# Nanobody mutations against a bacterial Ig-like domain

The target was a bacterial Ig-like domain-containing protein from Suttonella ornithocola.

Target sequence: MRPKVSIKDGGDNALNPTDLDSGKATAEISIPANTKAGDSLVVSTPDGEQTIPVTQEMIDAGKTEVSFTPKADGENNEVTAYVKDPAGNESAKGKTPRPAKQVTAQLQ

Starting nanobody, numbered sequentially like the target: QVQLVESGGGLVQAGGSLRLSCAASGSISSYLSEGWYRQAPGKQRELVAAIYNGKVIDYADSVKGRFTLSRDNAKNTVYLQMNSLKPEDTAVYYCNVATPGNYWGQGTQVTVSS

Structure prediction before any mutation:
């Protein structure tokens, strides 16, 4: 199973000032049902790639959030994620269904 | 950091038993998971048995009913009791501990002859 990824944009694929927190966008990443504590969630955002240890708290919540700095106004923001076990066996990647673009950038 | 030392591997005839041990050292306040993986020649390293959050034990389908994972908290040691061994159990067995870090032992060979 793959993580589901969405950028919090109010459902309109546009990142306006009310979608941001201190200039950062937020992506929500679902935790696949077969994920175990000690697995790693590998997330790629416009800020780069990071590896997040999966805790039982994340599994119980069924999701986690990551923040990123949106790209320049008019550019697409894409987030991808996958899970790997401690041995490095990978799930398929999940990605945002549609990239989101920043609108009215620099209001911060 | 965590150091893991495996022992207990060896050569055994099919139907026999072995007990693997993994002694952990270092400073660990909690574990996300701890257990055993194995890698046969030409295959990926696969889960054999693990304890998640010190509570839930899971086994690979191929070893259920034959292998038992347990822990001695006083010795900070995890054991894998392997019964009714089959030639397909032949592999290098690796101890693994996942904290925020990911730690592995050096591996111990298990060979099951027919």
């Amino acid at each position: 199973m793959r993580p589901k990824v969405s950028i919090k944009d109010g459902g309109d694929n546009a990142l306006n000032p009310t979608d941001l927190d201190s200039g950062k966008a937020t992506a929500e990443i679902s935790i696949p049902a077969n994920t175990k504590a000690g697995d790693s969630l590998v997330v790629s955002t416009p800020d780069g790639e990071q590896t997040i240890p999966v805790t039982q708290e994340m599994i119980d919540a069924g999701k986690t959030e990551v923040s990123f700095t949106p790209k320049a106004d008019g550019e697409n923001n894409e987030v991808t994620a996958y899970v790997k076990d401690p041995a490095g066996n990978e799930s398929a990647k999940g990605k945002t269904p549609r990239p989101a673009k920043q609108v009215t950038a620099q209001l911060q | 950091q965590v150091q893991l030392v495996e022992s207990g591997g060896g050569l055994v005839q099919a139907g026999g038993s072995l007990r693997l041990s993994c002694a952990a050292s270092g400073s660990i306040s909690s574990y996300l998971s701890e257990g055993w993986y194995r890698q046969a020649p030409g295959k990926q390293r696969e889960l054999v048995a693990a304890i998640y959050n010190g509570k839930v034990i899971d086994y690979a389908d191929s070893v259920k009913g034959r292998f038992t994972l347990s822990r001695d908290n006083a010795k900070n040691t995890v054991y894998l009791q392997m019964n009714s061994l089959k030639p397909e159990d032949t592999a290098v067995y690796y101890c693994n501990v996942a904290t925020p870090g990911n730690y592995w032992g050096q591996g111990t060979q298990v060979t099951v002859s027919s």

All structures and binding changes here were computed by a model, not measured.

## L32P

L32P, in the nanobody's CDR1, was predicted to bind worse than the starting design. Leu32 had rested against the target's Ala37, Gly38 and Thr55, whereas proline only grazed Ala37. The binder's Ala98 picked up target Pro86, but its Asn53 stopped packing against target Gln56. Proline probably lacked the reach to cover this patch, and the starting design remained the incumbent.

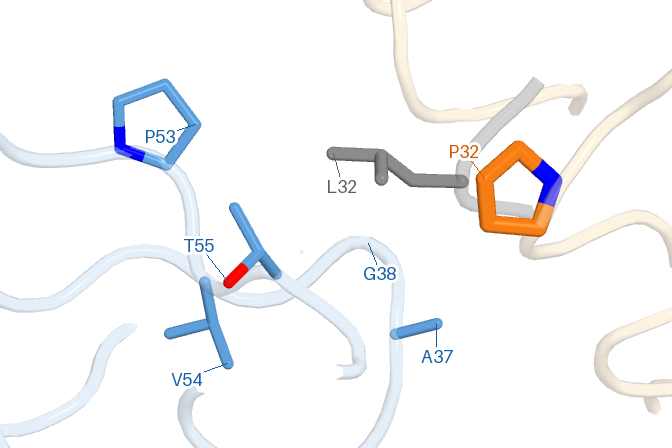
L32P near target Ala37, Gly38 and Thr55, with the old side chain gray, the new one orange and target residues blue. In every panel, a dashed line is a polar contact in that particular model; some don't hold up in repeat predictions, and the text doesn't count them.

## P100L

With P100L in CDR3, predicted binding was much weaker. Pro100 had only brushed the target's Pro53, and the variant could not be placed reliably on the target. So light a contact explained little, though a larger hydrophobic side chain may have been hard to accommodate. The mutation was dropped.

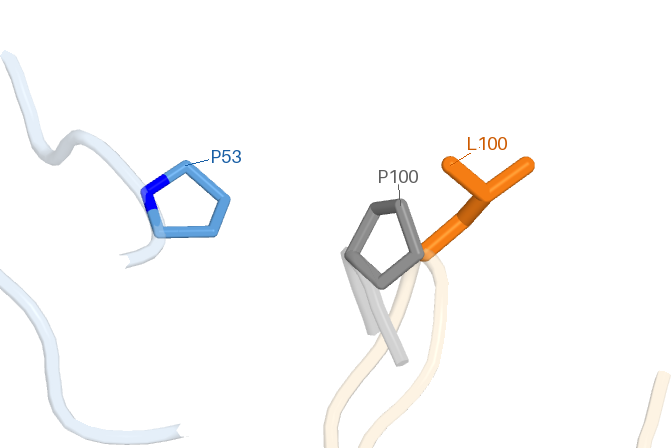
P100L overlaid on the earlier design's pose, beside target Pro53.

## N102W

N102W, also in CDR3, was predicted to stabilize the complex. Asn102 had touched only the target's Pro86, hydrogen bonding to its backbone. Tryptophan instead bonded to the backbone of Gly38 and lay across Asp39, Ser40, Lys84, Asp85 and Pro86. An indole offers both a broad face and an NH donor, which plausibly let it bridge these two stretches of the target.

Elsewhere, binder Asn96 gained contact with Pro86. Binder Arg45 lost its contact with Ala87 and its backbone hydrogen bond to Asn89, and Asn53 lost its hydrogen bond to Gln56. Even so, this variant became the incumbent.

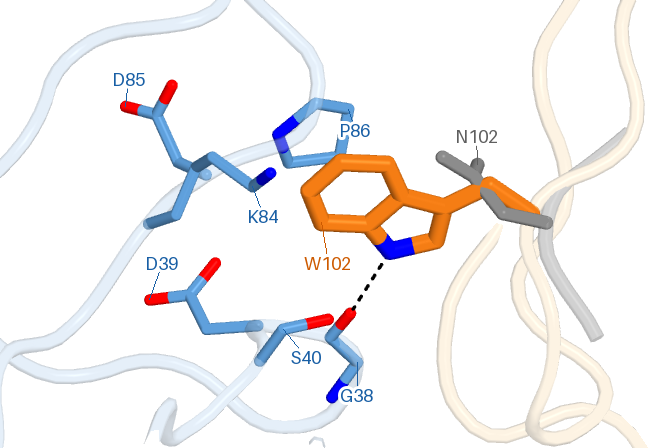
N102W among target Gly38, Asp39, Ser40, Lys84, Asp85 and Pro86.

## N96P

The model predicted N96P to be very harmful. Binder Asn96, at the base of CDR3, had sat against the target's Pro86, and no dependable binding mode emerged without it. Proline removes a backbone NH and restricts the chain, so it may have distorted the start of the loop. Asn96 stayed.

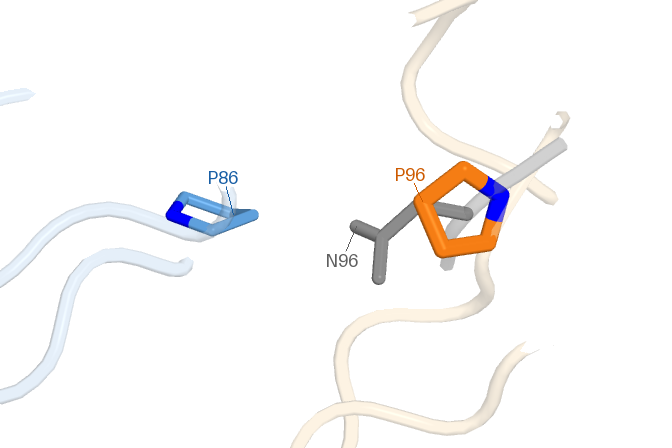
N96P superimposed on the earlier design's pose, next to target Pro86.

## P100S

Predicted binding was stronger with P100S. In the incumbent, Pro100 lay against the target's Pro53, which serine scarcely reached, while binder Arg45 regained its contact with Ala87. Given the failure of leucine, a small polar residue that relaxed CDR3 may have mattered more than hydrophobic contact with Pro53. The new incumbent carried both N102W and P100S.

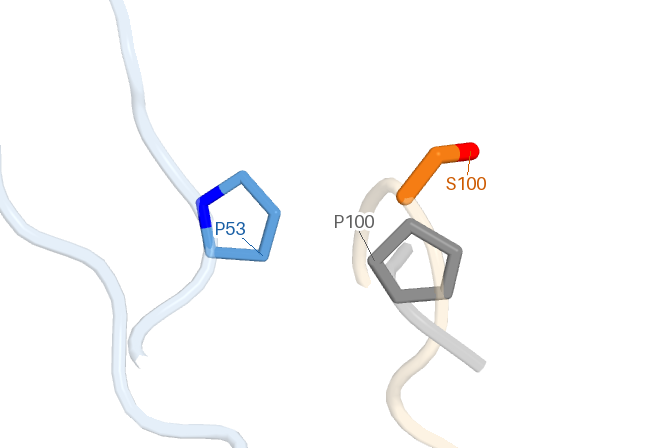
P100S beside target Pro53.

## S33D

S33D, in CDR1, was predicted to destabilize the complex severely. Ser33 had sat just within reach of the target's Ala37 and Gly38, and the aspartate variant had no convincing placement. Extra bulk and a charge near the target's backbone could both have been costly. Serine was retained.

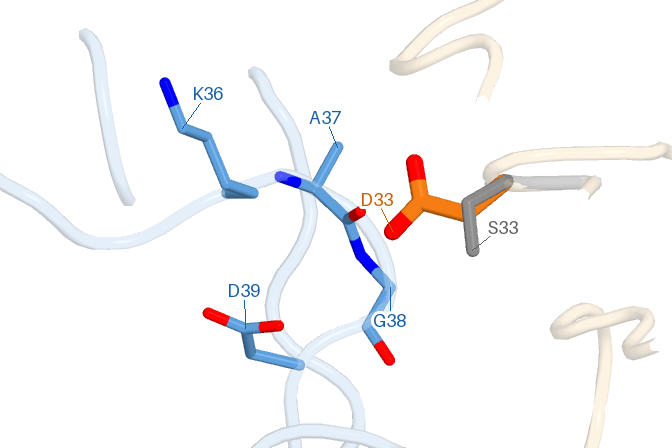
S33D laid onto the earlier design's pose, near target Lys36, Ala37, Gly38 and Asp39.

## W102M

The W102M variant was predicted to bind far worse. Its position on the target was uncertain once Trp102 no longer spanned the Gly38 strand and the Pro86 loop. Methionine is hydrophobic but has neither a flat ring nor a side-chain hydrogen bond donor, suggesting that hydrophobicity alone was insufficient. Tryptophan stayed.

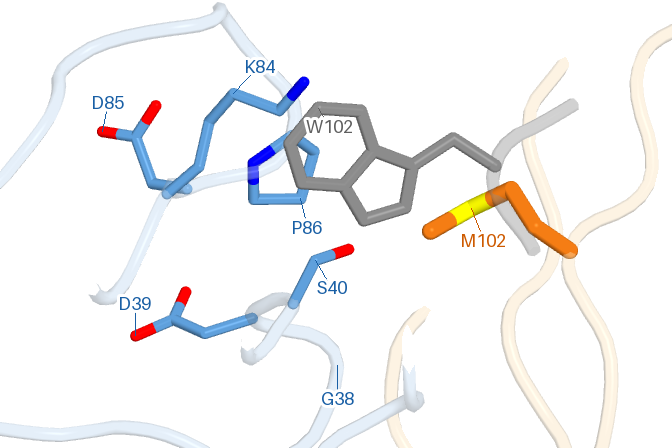
W102M with target Gly38 to Ser40 and Lys84 to Pro86.

## Y52F

Y52F, in CDR2, made predicted binding much weaker. Tyr52 had leaned on the target's Lys36, and the phenylalanine variant gave no trustworthy complex. Only a hydroxyl was removed, which pointed to a role for that group, but the modelled contacts showed no hydrogen bond to account for it. The mutation was rejected.

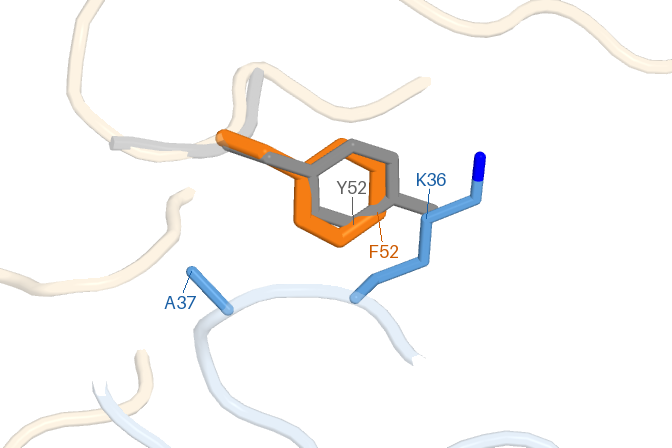
Y52F overlaid on the earlier design's pose, by target Lys36 and Ala37.

## S33V

S33V was predicted to be very harmful. Valine pressed against the target's Ala37 and Gly38 more closely than serine had, and the surrounding contacts shifted. Binder Tyr52 traded Lys36 for Gln56, and binder Asp58 formed a salt bridge with Lys36. Leu32 lost Gly38, and Arg45 lost Ala87.

As with aspartate, a larger residue may have crowded the site, and the added salt bridge did not compensate. The incumbent was unchanged.

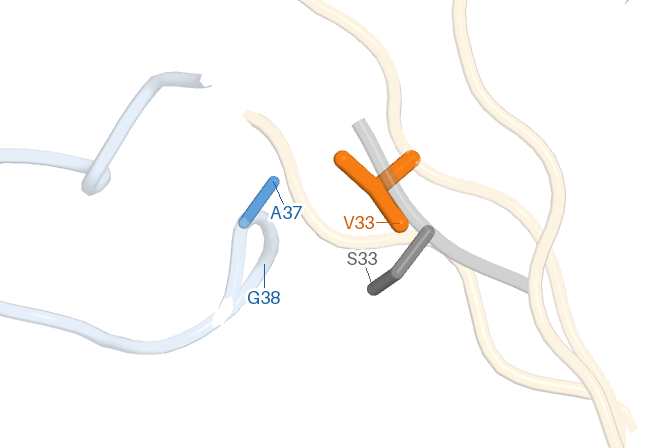
S33V next to target Ala37 and Gly38.

## S100D

S100D was predicted to be harmless, with binding about the same. Like serine, aspartate made only glancing contact with the target's Pro53. This CDR3 position seemed to accept a short polar side chain, charged or not. With no clear gain, Ser100 was kept.

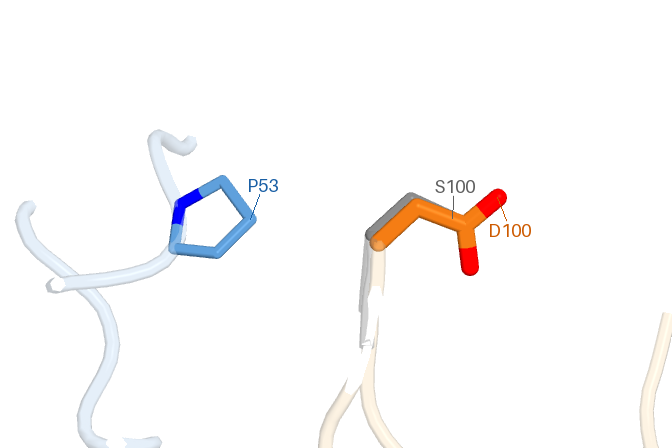
S100D beside target Pro53.

## A98N

For A98N, the prediction was much weaker binding. Ala98 in CDR3 had fitted against the target's Gly38, and the model could not settle on an arrangement for the variant. Glycine lets a partner approach the backbone closely, so there was probably room for a methyl group but not an amide. Alanine remained.

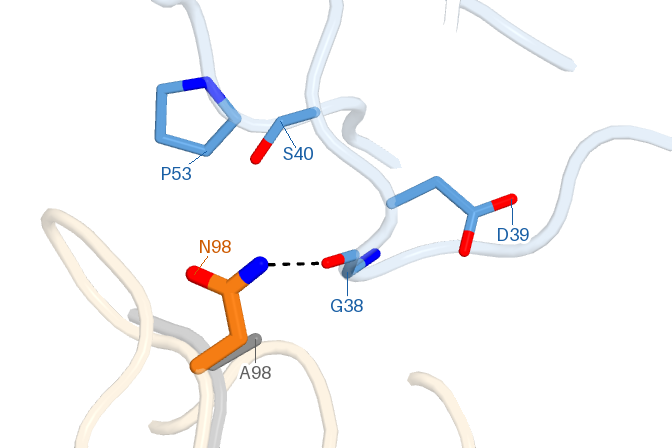
A98N near target Gly38, Asp39, Ser40 and Pro53.

## Y52V

Y52V was predicted to destabilize the complex strongly and was discarded. Valine removed the ring that had lain against the target's Lys36, and no reliable docking resulted. Taken with Y52F, this suggested that the position needed the whole tyrosine, hydroxyl included.

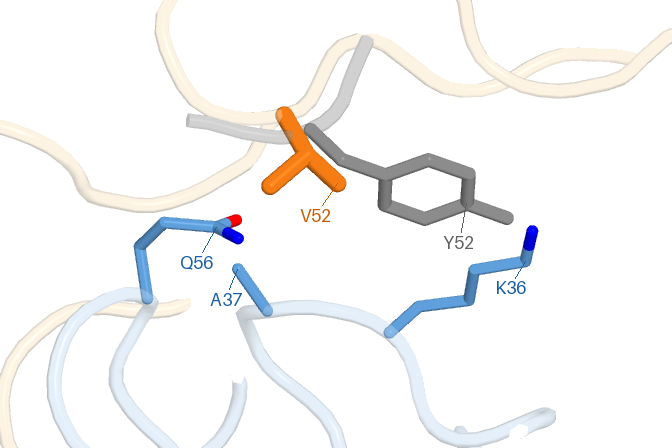
Y52V placed on the earlier design's pose, with target Lys36, Ala37 and Gln56.

## S33K

Predicted binding fell sharply with S33K. Lysine skimmed the target's Ala37 and Gly38, as serine had, and added only a faint touch on Pro86, so the contacts did not explain the loss. Acidic, hydrophobic and basic replacements had all fared badly, which suggested a size limit or a need for serine's hydroxyl. Ser33 stayed.

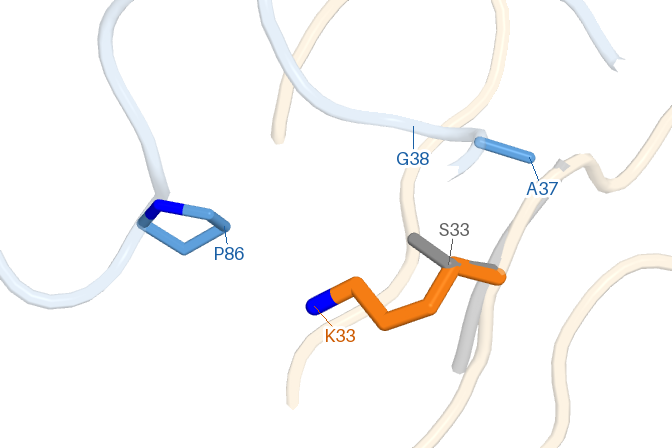
S33K with target Ala37, Gly38 and Pro86.

## W102Q

The W102Q variant was predicted to bind much worse. Glutamine could in principle donate a hydrogen bond to the target's Gly38 backbone, as Trp102 had, yet the variant found no credible fit. Alongside methionine and the original asparagine, this implied that the large aromatic surface mattered. The incumbent stood.

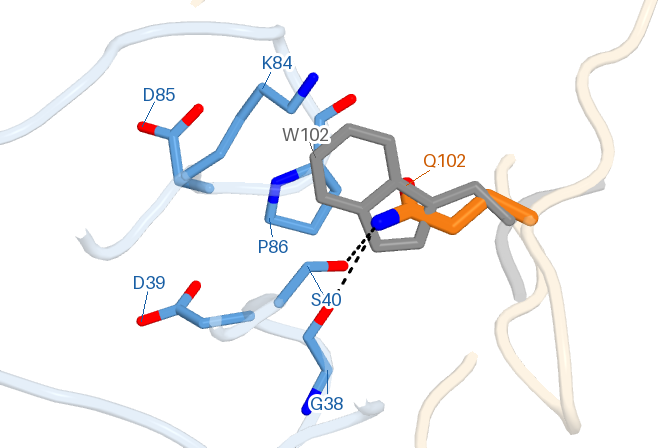
W102Q among target Gly38, Asp39, Ser40, Lys84, Asp85 and Pro86.

## L32Q

L32Q left predicted binding essentially unchanged. The incumbent's Leu32 contacted the target's Gly38 and Thr55. Glutamine kept Thr55, exchanged Gly38 for Ala37 and hydrogen bonded to the backbone of Gln56, while binder Arg45 lost Ala87. The new bond may have offset the reduced hydrophobic contact, but leucine was retained.

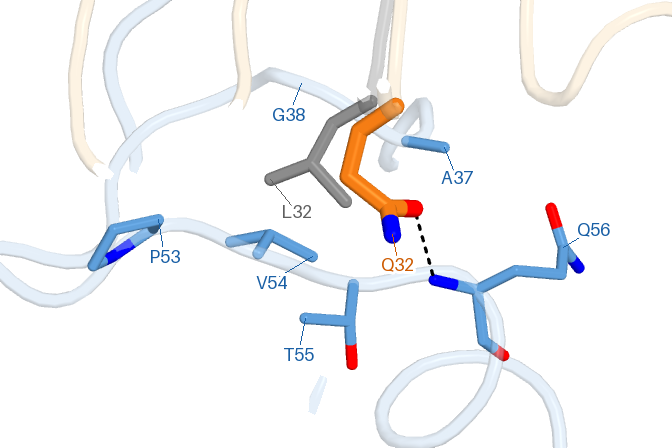
L32Q near target Ala37, Gly38, Thr55 and Gln56.

## L32T

With L32T, predicted binding was weaker. Threonine contacted the target's Ala37 and Gly38 but not Thr55, and Arg45 again lost Ala87. Like proline, it was probably too short to span the patch, and it was not adopted.

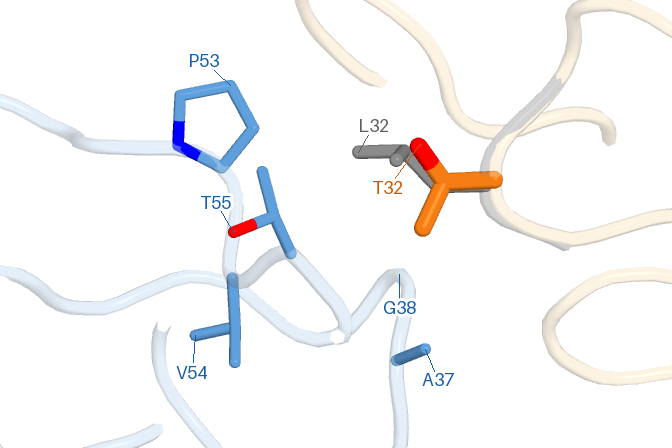
L32T with target Ala37, Gly38 and Thr55.

## L32F

L32F was predicted to be harmful. Phenylalanine reached the target's Ala37, Pro53 and Thr55 but gave up Gly38. Arg45 lost Ala87 too, although that had also happened harmlessly with glutamine. Reaching Thr55 was evidently not enough, and a rigid ring may have fitted less well than a flexible, medium-sized side chain. Leucine stayed.

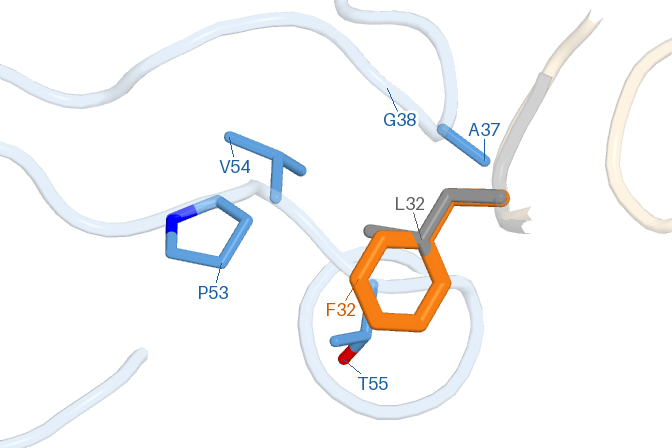
L32F beside target Ala37, Gly38, Pro53 and Thr55.

## The resulting design

The best design combined N102W and P100S. It was predicted to bind far better than the starting nanobody, with moderate confidence in the modelled interface.

Final sequence: QVQLVESGGGLVQAGGSLRLSCAASGSISSYLSEGWYRQAPGKQRELVAAIYNGKVIDYADSVKGRFTLSRDNAKNTVYLQMNSLKPEDTAVYYCNVATSGWYWGQGTQVTVSS

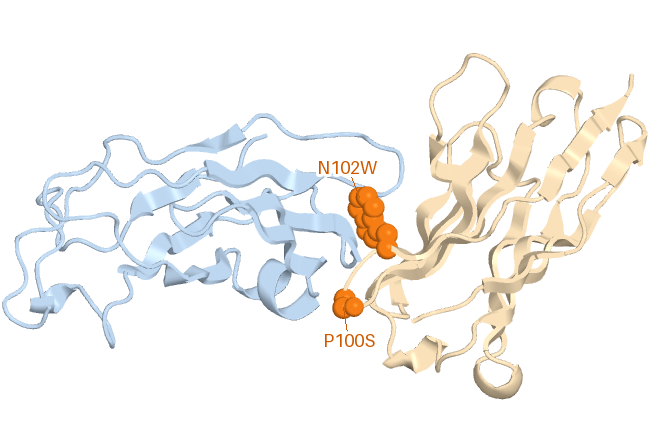
The final complex, with the target pale blue, the binder pale orange and side chains that differ from the start as orange spheres.

## What this target wants from a binder

The predictions favored tryptophan at binder position 102, bonded to the target's Gly38 backbone and covering Asp39, Ser40 and Lys84 through Pro86. Around Gly38 they favored the small Ala98 and Ser33, with a medium-sized leucine or glutamine at 32 reaching Thr55. Position 52 did best as tyrosine against target Lys36, and position 100 as serine or aspartate.

Binder Asn96 and the framework residues Tyr37, Gln44, Arg45 and Trp104 met the target's loop from Pro86 to Asn89, while binder Asn53 touched Gln56. Of these, only Asn96 was mutated.

The predictions argued against enlarging 33 or 98, replacing Trp102 or Tyr52, and placing proline at 96 or leucine at 100. At 32, they disfavored both short side chains and a bulky aromatic ring.